# Interface mutations in a minibinder against a bacterial Rieske domain-containing protein

The target was a bacterial Rieske domain-containing protein.

Target sequence: MTWLLACGVDELDDGDARRIHTLPPIALYRVGDEFYATDDTCSHAESSLSEDGYLTGDQVECGFHFAKFCVRDGRNLSLPATTPLATFDVKIGDDGVYIDIGDRPYRDG

Starting minibinder sequence: SERERERRALREEKRMLEGFAERMEKKLRQAKRDLRKAEALAKRGSEGGKKEVMKLRRKIAKIQRLIRKSDARIREILRML

A model of the two together, with the target as the first chain:
Amino acid sequence: MTWLLACGVDELDDGDARRIHTLPPIALYRVGDEFYATDDTCSHAESSLSEDGYLTGDQVECGFHFAKFCVRDGRNLSLPATTPLATFDVKIGDDGVYIDIGDRPYRDG
Amino acid sequence: SERERERRALREEKRMLEGFAERMEKKLRQAKRDLRKAEALAKRGSEGGKKEVMKLRRKIAKIQRLIRKSDARIREILRML
């Protein structure tokens, strides 16, 4: 397990998402004062959920794949998506929002 | 034929992009209404209003970008049909 500092708490607005440059990328979402993380790649269309999607409440809609997922648990909520997204543990620490990226490679800035 | 299947898939993608763009246009209109309200509060000195203006401007910019990307892909599809 590897805790990556993804951003400061105030760097991500409620209702917004940010790409985290692991390989494969991770999407970080803010829902109210809570943070969630999933795979960033929309599985069927290979689109970015953080860049090409739109978050409403706790559901992200993939603009080019036309799929909807719950960001809390990665569950697909509509066709054509049939496979849930991987999720990642998130915590708020002293310096901001941390994601457990597991074994994923990442590139420091 | 393979060509007809390809064109049918492109037409379906175009229809889905049009639906997505329409949903984003509705969200854009609502965000612009919310921005006008937040701007009025910020003008009266509300710090909460000032923060909301900044958030809504970022949200509007993202929605506009999504619409532009959708429209660009639709135009590309039309050239391929």
């Amino acid at each position: 397990m590897t805790w990556l500092l993804a951003c400061g708490v105030d760097e991500l607005d409620d209702g917004d998402a940010r790409r985290i440059h692991t390989l494969p990328p991770i999407a970080l979402y803010r829902v109210g004062d809570e943070f969630y993380a999933t795979d960033d790649t929309c599985s069927h269309a290979e689109s970015s959920l953080s860049e090409d999607g739109y978050l409403t409440g706790d559901q992200v809609e993939c603009g080019f794949h036309f799929a909807k997922f719950c960001v809390r648990d990665g569950r697909n909520l509509s066709l054509p998506a049939t496979t849930p997204l991987a999720t990642f543990d998130v915590k708020i620490g002293d310096d901001g929002v941390y994601i457990d990226i597991g074994d994923r490679p990442y590139r420091d800035g | 034929s393979e060509r007809e299947r390809e064109r049918r898939a492109l037409r379906e993608e175009k229809r889905m992009l049009e639906g997505f763009a329409e949903r984003m246009e509705k969200k854009l209109r609502q965000a612009k209404r919310d921005l006008r309200k937040a701007e009025a509060l910020a003008k009266r000195g509300s710090e909460g209003g000032k923060k909301e203006v900044m958030k809504l401007r970022r949200k509007i910019a993202k929605i506009q970008r999504l619409i532009r990307k959708s429209d660009a892909r639709i135009r590309e599809i039309l050239r391929m049909l």

Every statement about binding rests on a prediction, and structures and outcomes alike were computed rather than measured.

## Hydrophobic contacts and neighbouring charges

The first candidate carried Leu17Tyr/Phe20His/Lys27Trp, all in helix 1 of the binder. In the starting design, which served as the initial template, Leu17 lay against target Phe64 and Phe20 against target Glu61 and Gly63, while Lys27 rested on target Tyr54 and hydrogen-bonded to Thr56. Predicted affinity fell. Tyr17 and His20 both contacted target Phe66 instead, and Trp27 touched target Tyr54 and Thr56 without the hydrogen bond. Elsewhere, binder Arg65 gained a salt bridge to target Asp52, but binder Lys62 lost its bridge to target Asp16. The lost contacts may have outweighed the new ones, although no single mutation could be blamed.

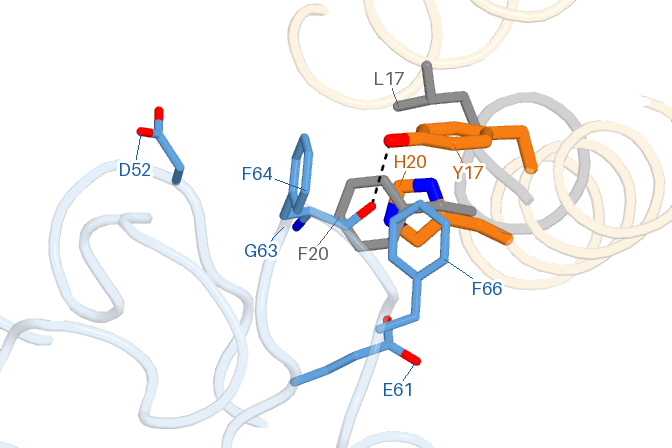
Leu17Tyr and Phe20His near target Glu61, Gly63, Phe64 and Phe66, with old side chains in gray, new ones in orange and target residues in blue. These views use one predicted model apiece and draw its polar contacts as dashes; the text goes by what most predictions agree on, which may be fewer bonds.

Leu66Asn altered a helix 2 residue that nestled against target Asp52 and Tyr54. The mutation was predicted to be strongly deleterious, and the binder could no longer be placed reliably on the target. Asparagine is close to leucine in size but polar, which suggested that this site needed a nonpolar surface against the tyrosine ring.

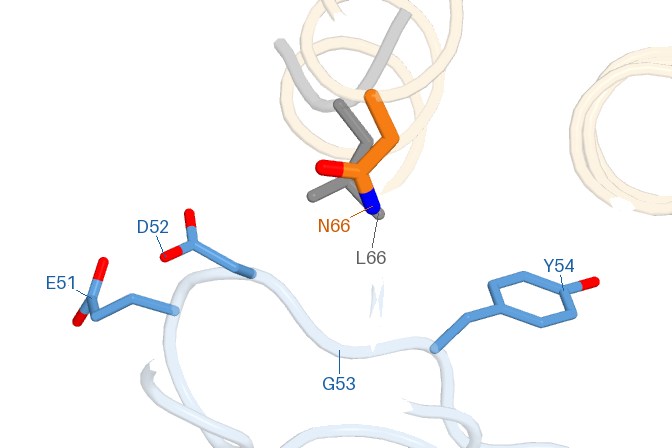
Leu66Asn beside target Glu51, Asp52, Gly53 and Tyr54.

Lys55Arg exchanged one basic residue for another in helix 2, where the lysine had leaned on target Asp14 and formed a salt bridge with it. The modelled interaction got stronger, and this candidate became the template. Arg55 lay along target Asp13 and hydrogen-bonded to the backbone of Asp14. Its broad guanidinium group probably suited this acidic loop by offering more ways to donate hydrogen bonds while keeping the positive charge.

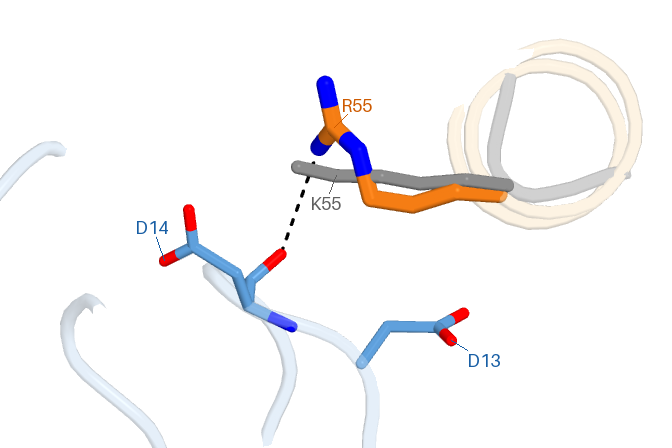
Lys55Arg beside target Asp13 and Asp14.

Further along helix 2, Lys69Asn replaced a lysine that paired with target Asp52 and touched Phe64. The mutation was predicted to be neutral and was not retained. Asn69 only grazed target Asp52, while binder Phe20 gained contact with target Phe66. The salt bridge may have contributed little, as is common for ion pairs open to water, or the new contact may have offset its loss.

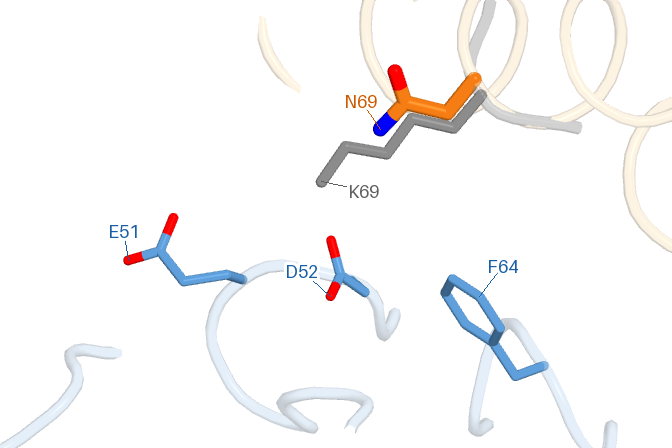
Lys69Asn with target Glu51, Asp52 and Phe64.

Phe20Asp put a carboxylate in place of the helix 1 ring that covered target Glu61 and Gly63. Predicted affinity fell sharply, and no dependable bound arrangement emerged. The likely cost was the loss of a broad nonpolar surface, perhaps compounded by repulsion from target Glu61.

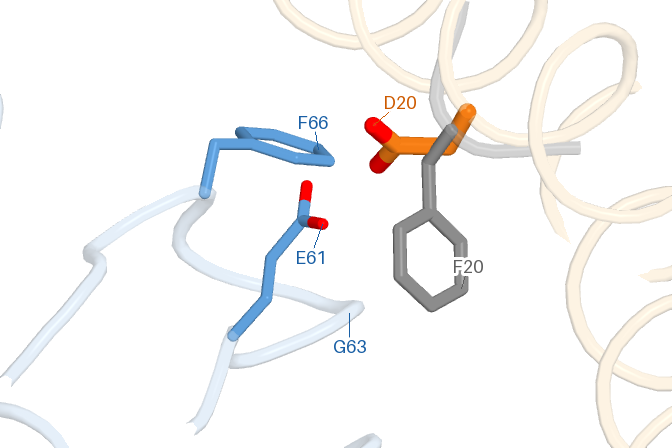
Phe20Asp laid onto the earlier design's pose, with target Glu61, Gly63 and Phe66.

Arg73Ala shortened a helix 2 side chain that only brushed target Phe64. The modelled interaction was essentially unchanged, and the template kept its arginine. Alanine made the same marginal contact, consistent with a position at the edge of the interface.

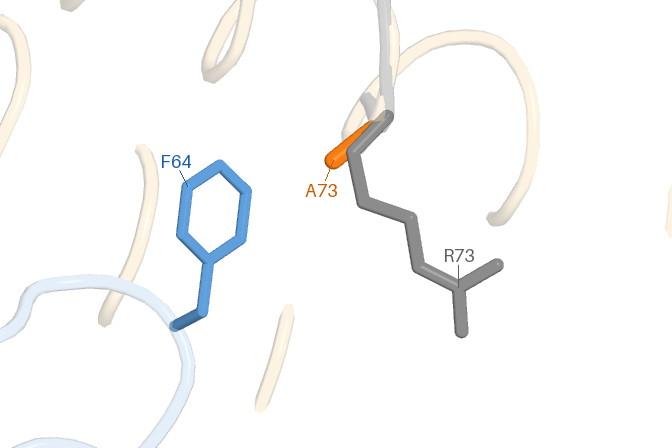
Arg73Ala near target Phe64.

## Around target Tyr54 and Phe66

Leu66His introduced an imidazole ring where the binder's leucine met target Asp52 and Tyr54. It was expected to reduce affinity greatly, and the complex could not be modelled with confidence. Like asparagine, histidine is more polar than leucine and differently shaped, so it probably could not reproduce the close aliphatic fit.

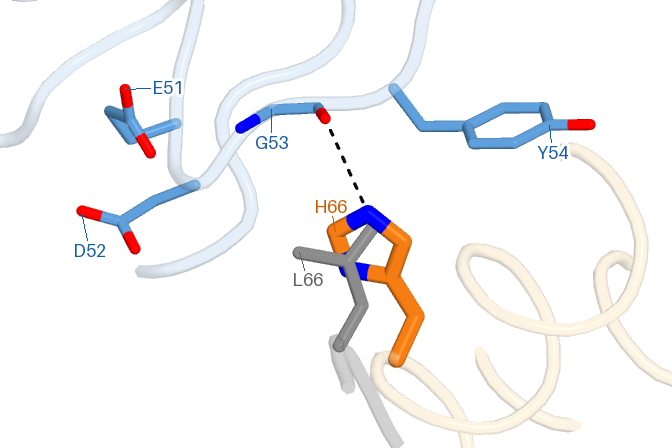
Leu66His beside target Glu51, Asp52, Gly53 and Tyr54.

Lys27His changed the helix 1 residue that rested on target Tyr54 and hydrogen-bonded to Thr56. The mutation was predicted to boost binding and joined Lys55Arg in the template. His27 stayed against the tyrosine but gave up the hydrogen bond, and binder Lys62 lost one to the backbone of target Gly53. The contacts alone therefore did not explain the gain. Possibly a compact ring settled against the tyrosine at a lower cost in flexibility than the long lysine.

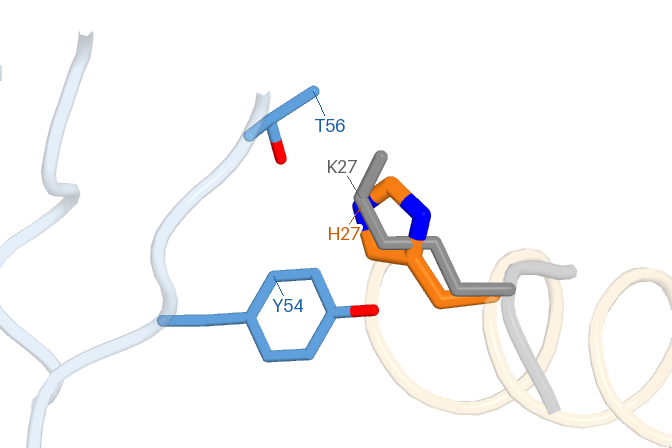
Lys27His with target Tyr54 and Thr56.

The next candidate, Phe20Gln/Met24Ile/Lys62Arg, involved both helices. In the template, Phe20 covered target Glu61, Gly63 and Phe66, Met24 touched target Tyr54, and Lys62 formed a salt bridge with target Asp16 and a hydrogen bond to the backbone of Ser50. The modelled interaction got much weaker, leaving no trustworthy structure to inspect. Removal of the Phe20 ring was a plausible cause, given the result for Phe20Asp, but the other mutations may also have contributed.

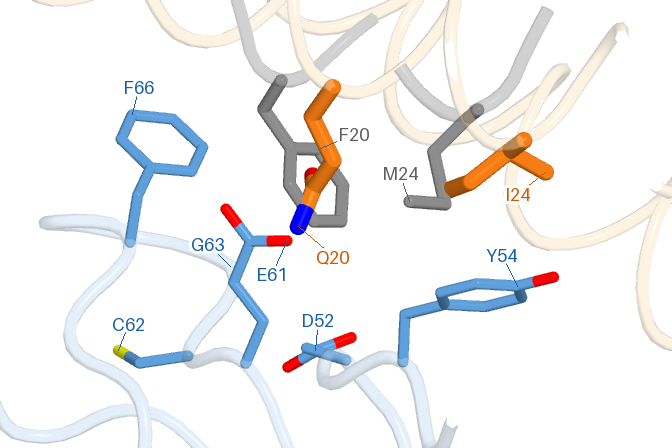
Phe20Gln and Met24Ile near target Tyr54, Glu61, Gly63 and Phe66.

Met16Ser/Arg23Asn/His27Gln placed uncharged polar residues along helix 1. Met16 had contacted target His65 and Phe66, Arg23 had paired with target Glu61, and His27 had lain on target Tyr54. Predicted affinity held about level, and the template was left as it was. Ser16 still touched target Phe66 and hydrogen-bonded to its backbone and that of Gly63. Asn23 hydrogen-bonded to target Glu61, and Gln27 remained on target Tyr54, which binder Phe20 now also reached. The new hydrogen bonds may have compensated for the lost bulk and salt bridge, although opposing effects could have been hidden within the combination.

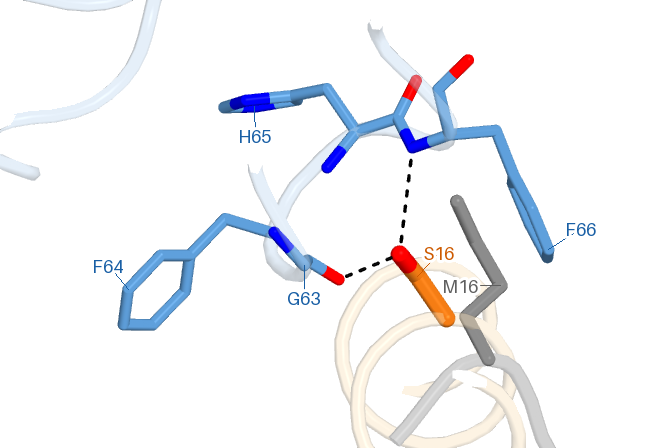
Met16Ser beside target Gly63, Phe64, His65 and Phe66.

Leu17His/Ile63Thr/Asp71Glu altered Leu17 in helix 1, which by then lay against target Phe66, along with two residues in helix 2. Of these, Ile63 touched target Tyr54, and Asp71 had no lasting contact with the target. The combination was predicted to be beneficial, and all three mutations were carried forward. His17 and Thr63 kept their predecessors' partners, and Glu71 remained unengaged. The new contacts arose elsewhere: binder Lys59 settled against target Tyr54 and hydrogen-bonded to the backbone of Gly15, while binder Arg55 pressed against target Asp14. The smaller threonine may have let helix 2 sit closer, but its effect was not isolated.

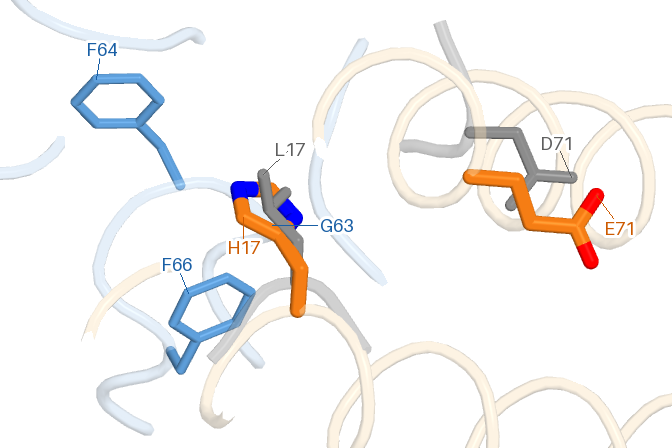
Leu17His and Asp71Glu, shown with target Gly63, Phe64 and Phe66.

## The Tyr54 surface and its acidic flanks

Arg23Val/Arg58Val/Leu66Phe replaced the binder arginines that paired with target Glu61 and Asp13, respectively, together with the leucine against target Asp52 and Tyr54. It was predicted to diminish binding severely, and the binder's placement became uncertain. The lost salt bridges could have been responsible, as could a phenyl ring too bulky for the leucine site, and this candidate did not separate those explanations.

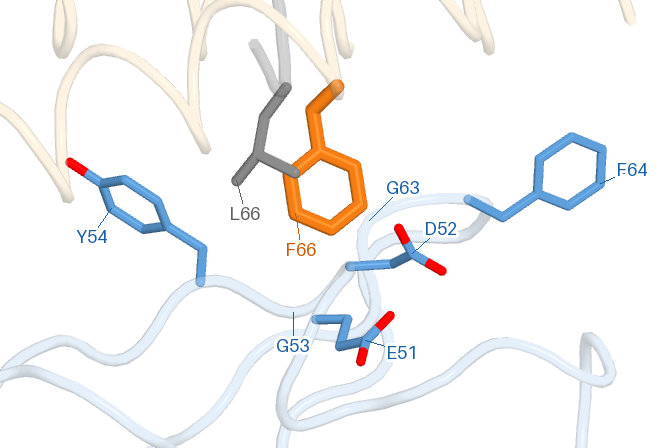
Leu66Phe near target Asp52, Tyr54, Gly63 and Phe64.

Thr63Tyr introduced an aromatic ring at the helix 2 position where threonine touched target Tyr54. A large fall in predicted affinity followed. Despite its size, Tyr63 scarcely met the target tyrosine. Helix 1 gained some contacts, including hydrogen bonds from His17 and His27, but binder Phe20 left target Gly63 and binder Arg55 lost its hold on target Asp14. Because both isoleucine and threonine had been accommodated, the tyrosine was probably too large and shifted the binder on the target.

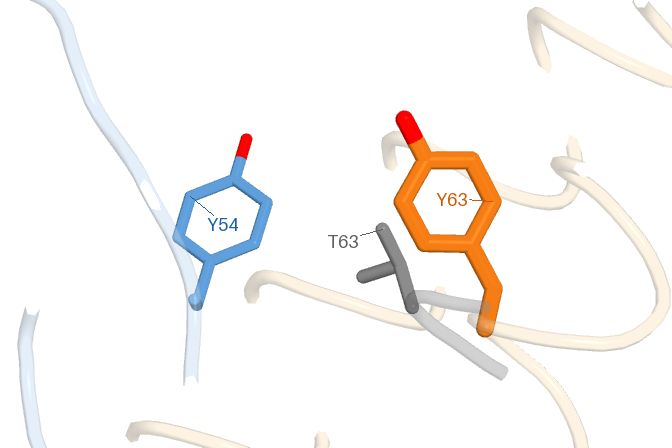
Thr63Tyr beside target Tyr54.

His27Glu substituted an acidic side chain for the helix 1 histidine lying on target Tyr54. It was expected to reduce affinity, so the histidine stayed. Glu27 kept the tyrosine contact and even added a hydrogen bond to it. However, binder Lys59 lost its hydrogen bond to target Gly15, and binder Phe20 and Arg55 no longer nestled against target Gly63 and Asp14, respectively. A negative charge may have been unfavourable near this acidic surface, with the local gain failing to repay the disturbance elsewhere.

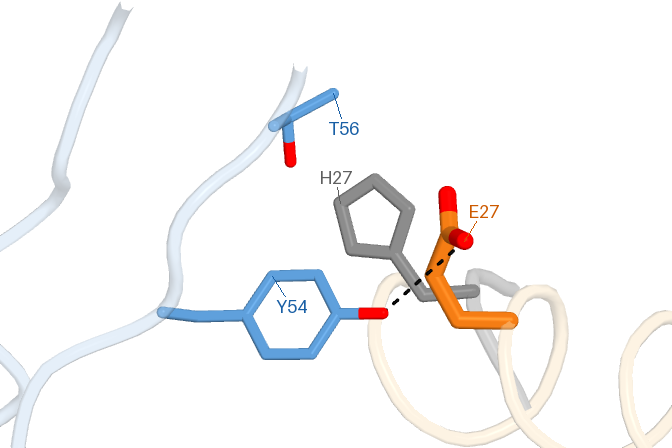
His27Glu with target Tyr54 and Thr56.

In His17Phe/Lys59Ala/Lys62Ile, three polar binder residues became nonpolar. His17 had touched target Phe66, Lys59 had engaged target Tyr54 and the backbones of Gly15 and Leu55, and Lys62 had linked target Asp16 with the Ser50 backbone. The modelled interaction got far weaker, and no convincing complex was obtained. Alanine and isoleucine side chains can form neither hydrogen bonds nor salt bridges, making the loss of the lysines a likely cause, although Phe17 could not be excluded.

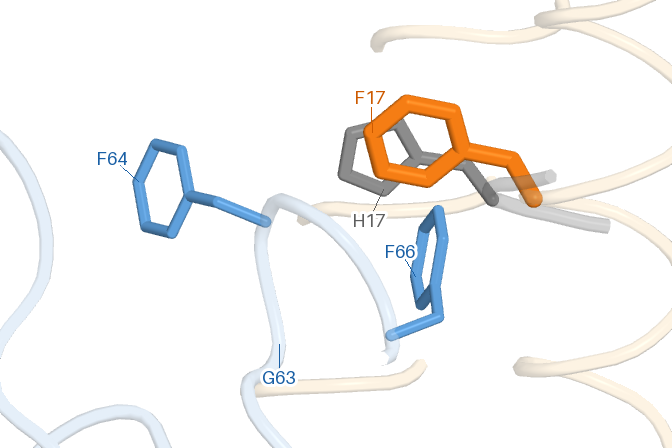
His17Phe near target Gly63, Phe64 and Phe66.

Arg58Asp reversed the charge of the helix 2 residue that formed a salt bridge with target Asp13. The mutation was predicted to be highly deleterious. Binder Asp58 sat close to the target aspartate, so an attraction had presumably become a repulsion.

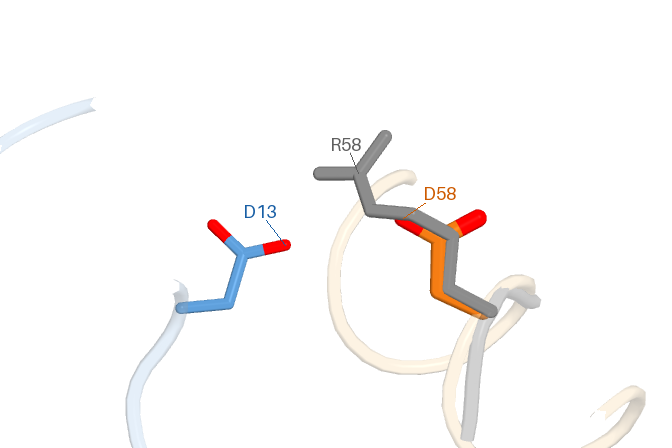
Arg58Asp beside target Asp13.

Phe20Val placed a small, branched hydrophobic residue where the binder's ring spanned target Glu61, Gly63 and Phe66. Predicted affinity fell steeply, and the binder found no well-defined position. Hydrophobicity alone thus appeared insufficient at this site, which probably required the reach and flat face of phenylalanine.

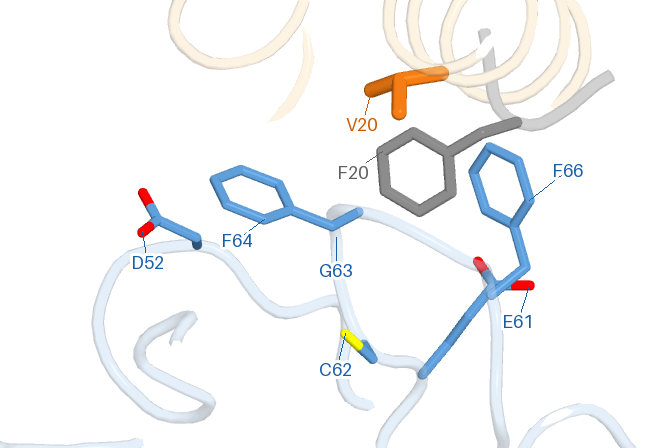
Phe20Val near target Glu61, Gly63, Phe64 and Phe66.

## The interface as a whole

The best design was the template carrying Leu17His/Lys27His/Lys55Arg/Ile63Thr/Asp71Glu. Its predicted affinity was far above that of the starting design, and its interface was modelled with confidence.

Final minibinder sequence: SERERERRALREEKRMHEGFAERMEKHLRQAKRDLRKAEALAKRGSEGGKKEVMRLRRKIAKTQRLIRKSEARIREILRML

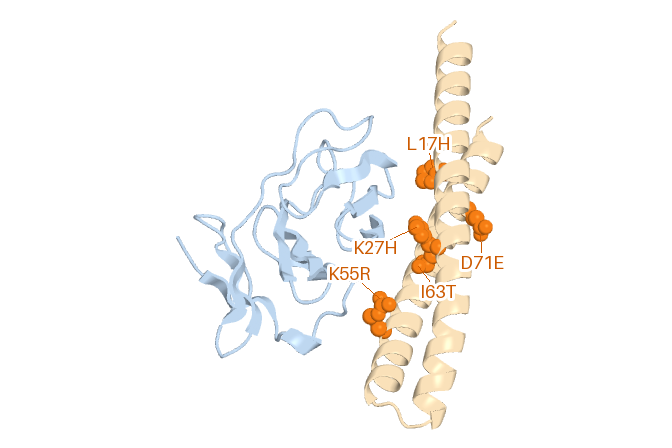
The final complex, with the target in pale blue, the binder in pale orange and the side chains that differ from the start as orange spheres.

The predictions favoured a closely fitted nonpolar centre, with binder Phe20 over target Glu61, Gly63 and Phe66, and binder Leu66 against target Asp52 and Tyr54. Every candidate that altered either residue had lower predicted affinity. Around target Tyr54, the preferred binder side chains were of modest size: histidine at 27 and threonine at 63, alongside Met24. The support for Thr63, as for His17 against target Phe66, came from a combined mutation.

Around this centre, the predictions favoured basic residues facing the target's carboxylates and backbone. The evidence was clearest for binder Arg55 and Arg58 at the target's Asp13–Asp14 loop, and less direct for binder Lys59 and Lys62. Binder positions 69 and 73 tolerated the substitutions tried, as did 16 and 23 within one polar combination. The changes to avoid were small or polar residues at binder position 20, polar residues at 66, a bulky ring at 63, and negative charge at 27 or, especially, 58.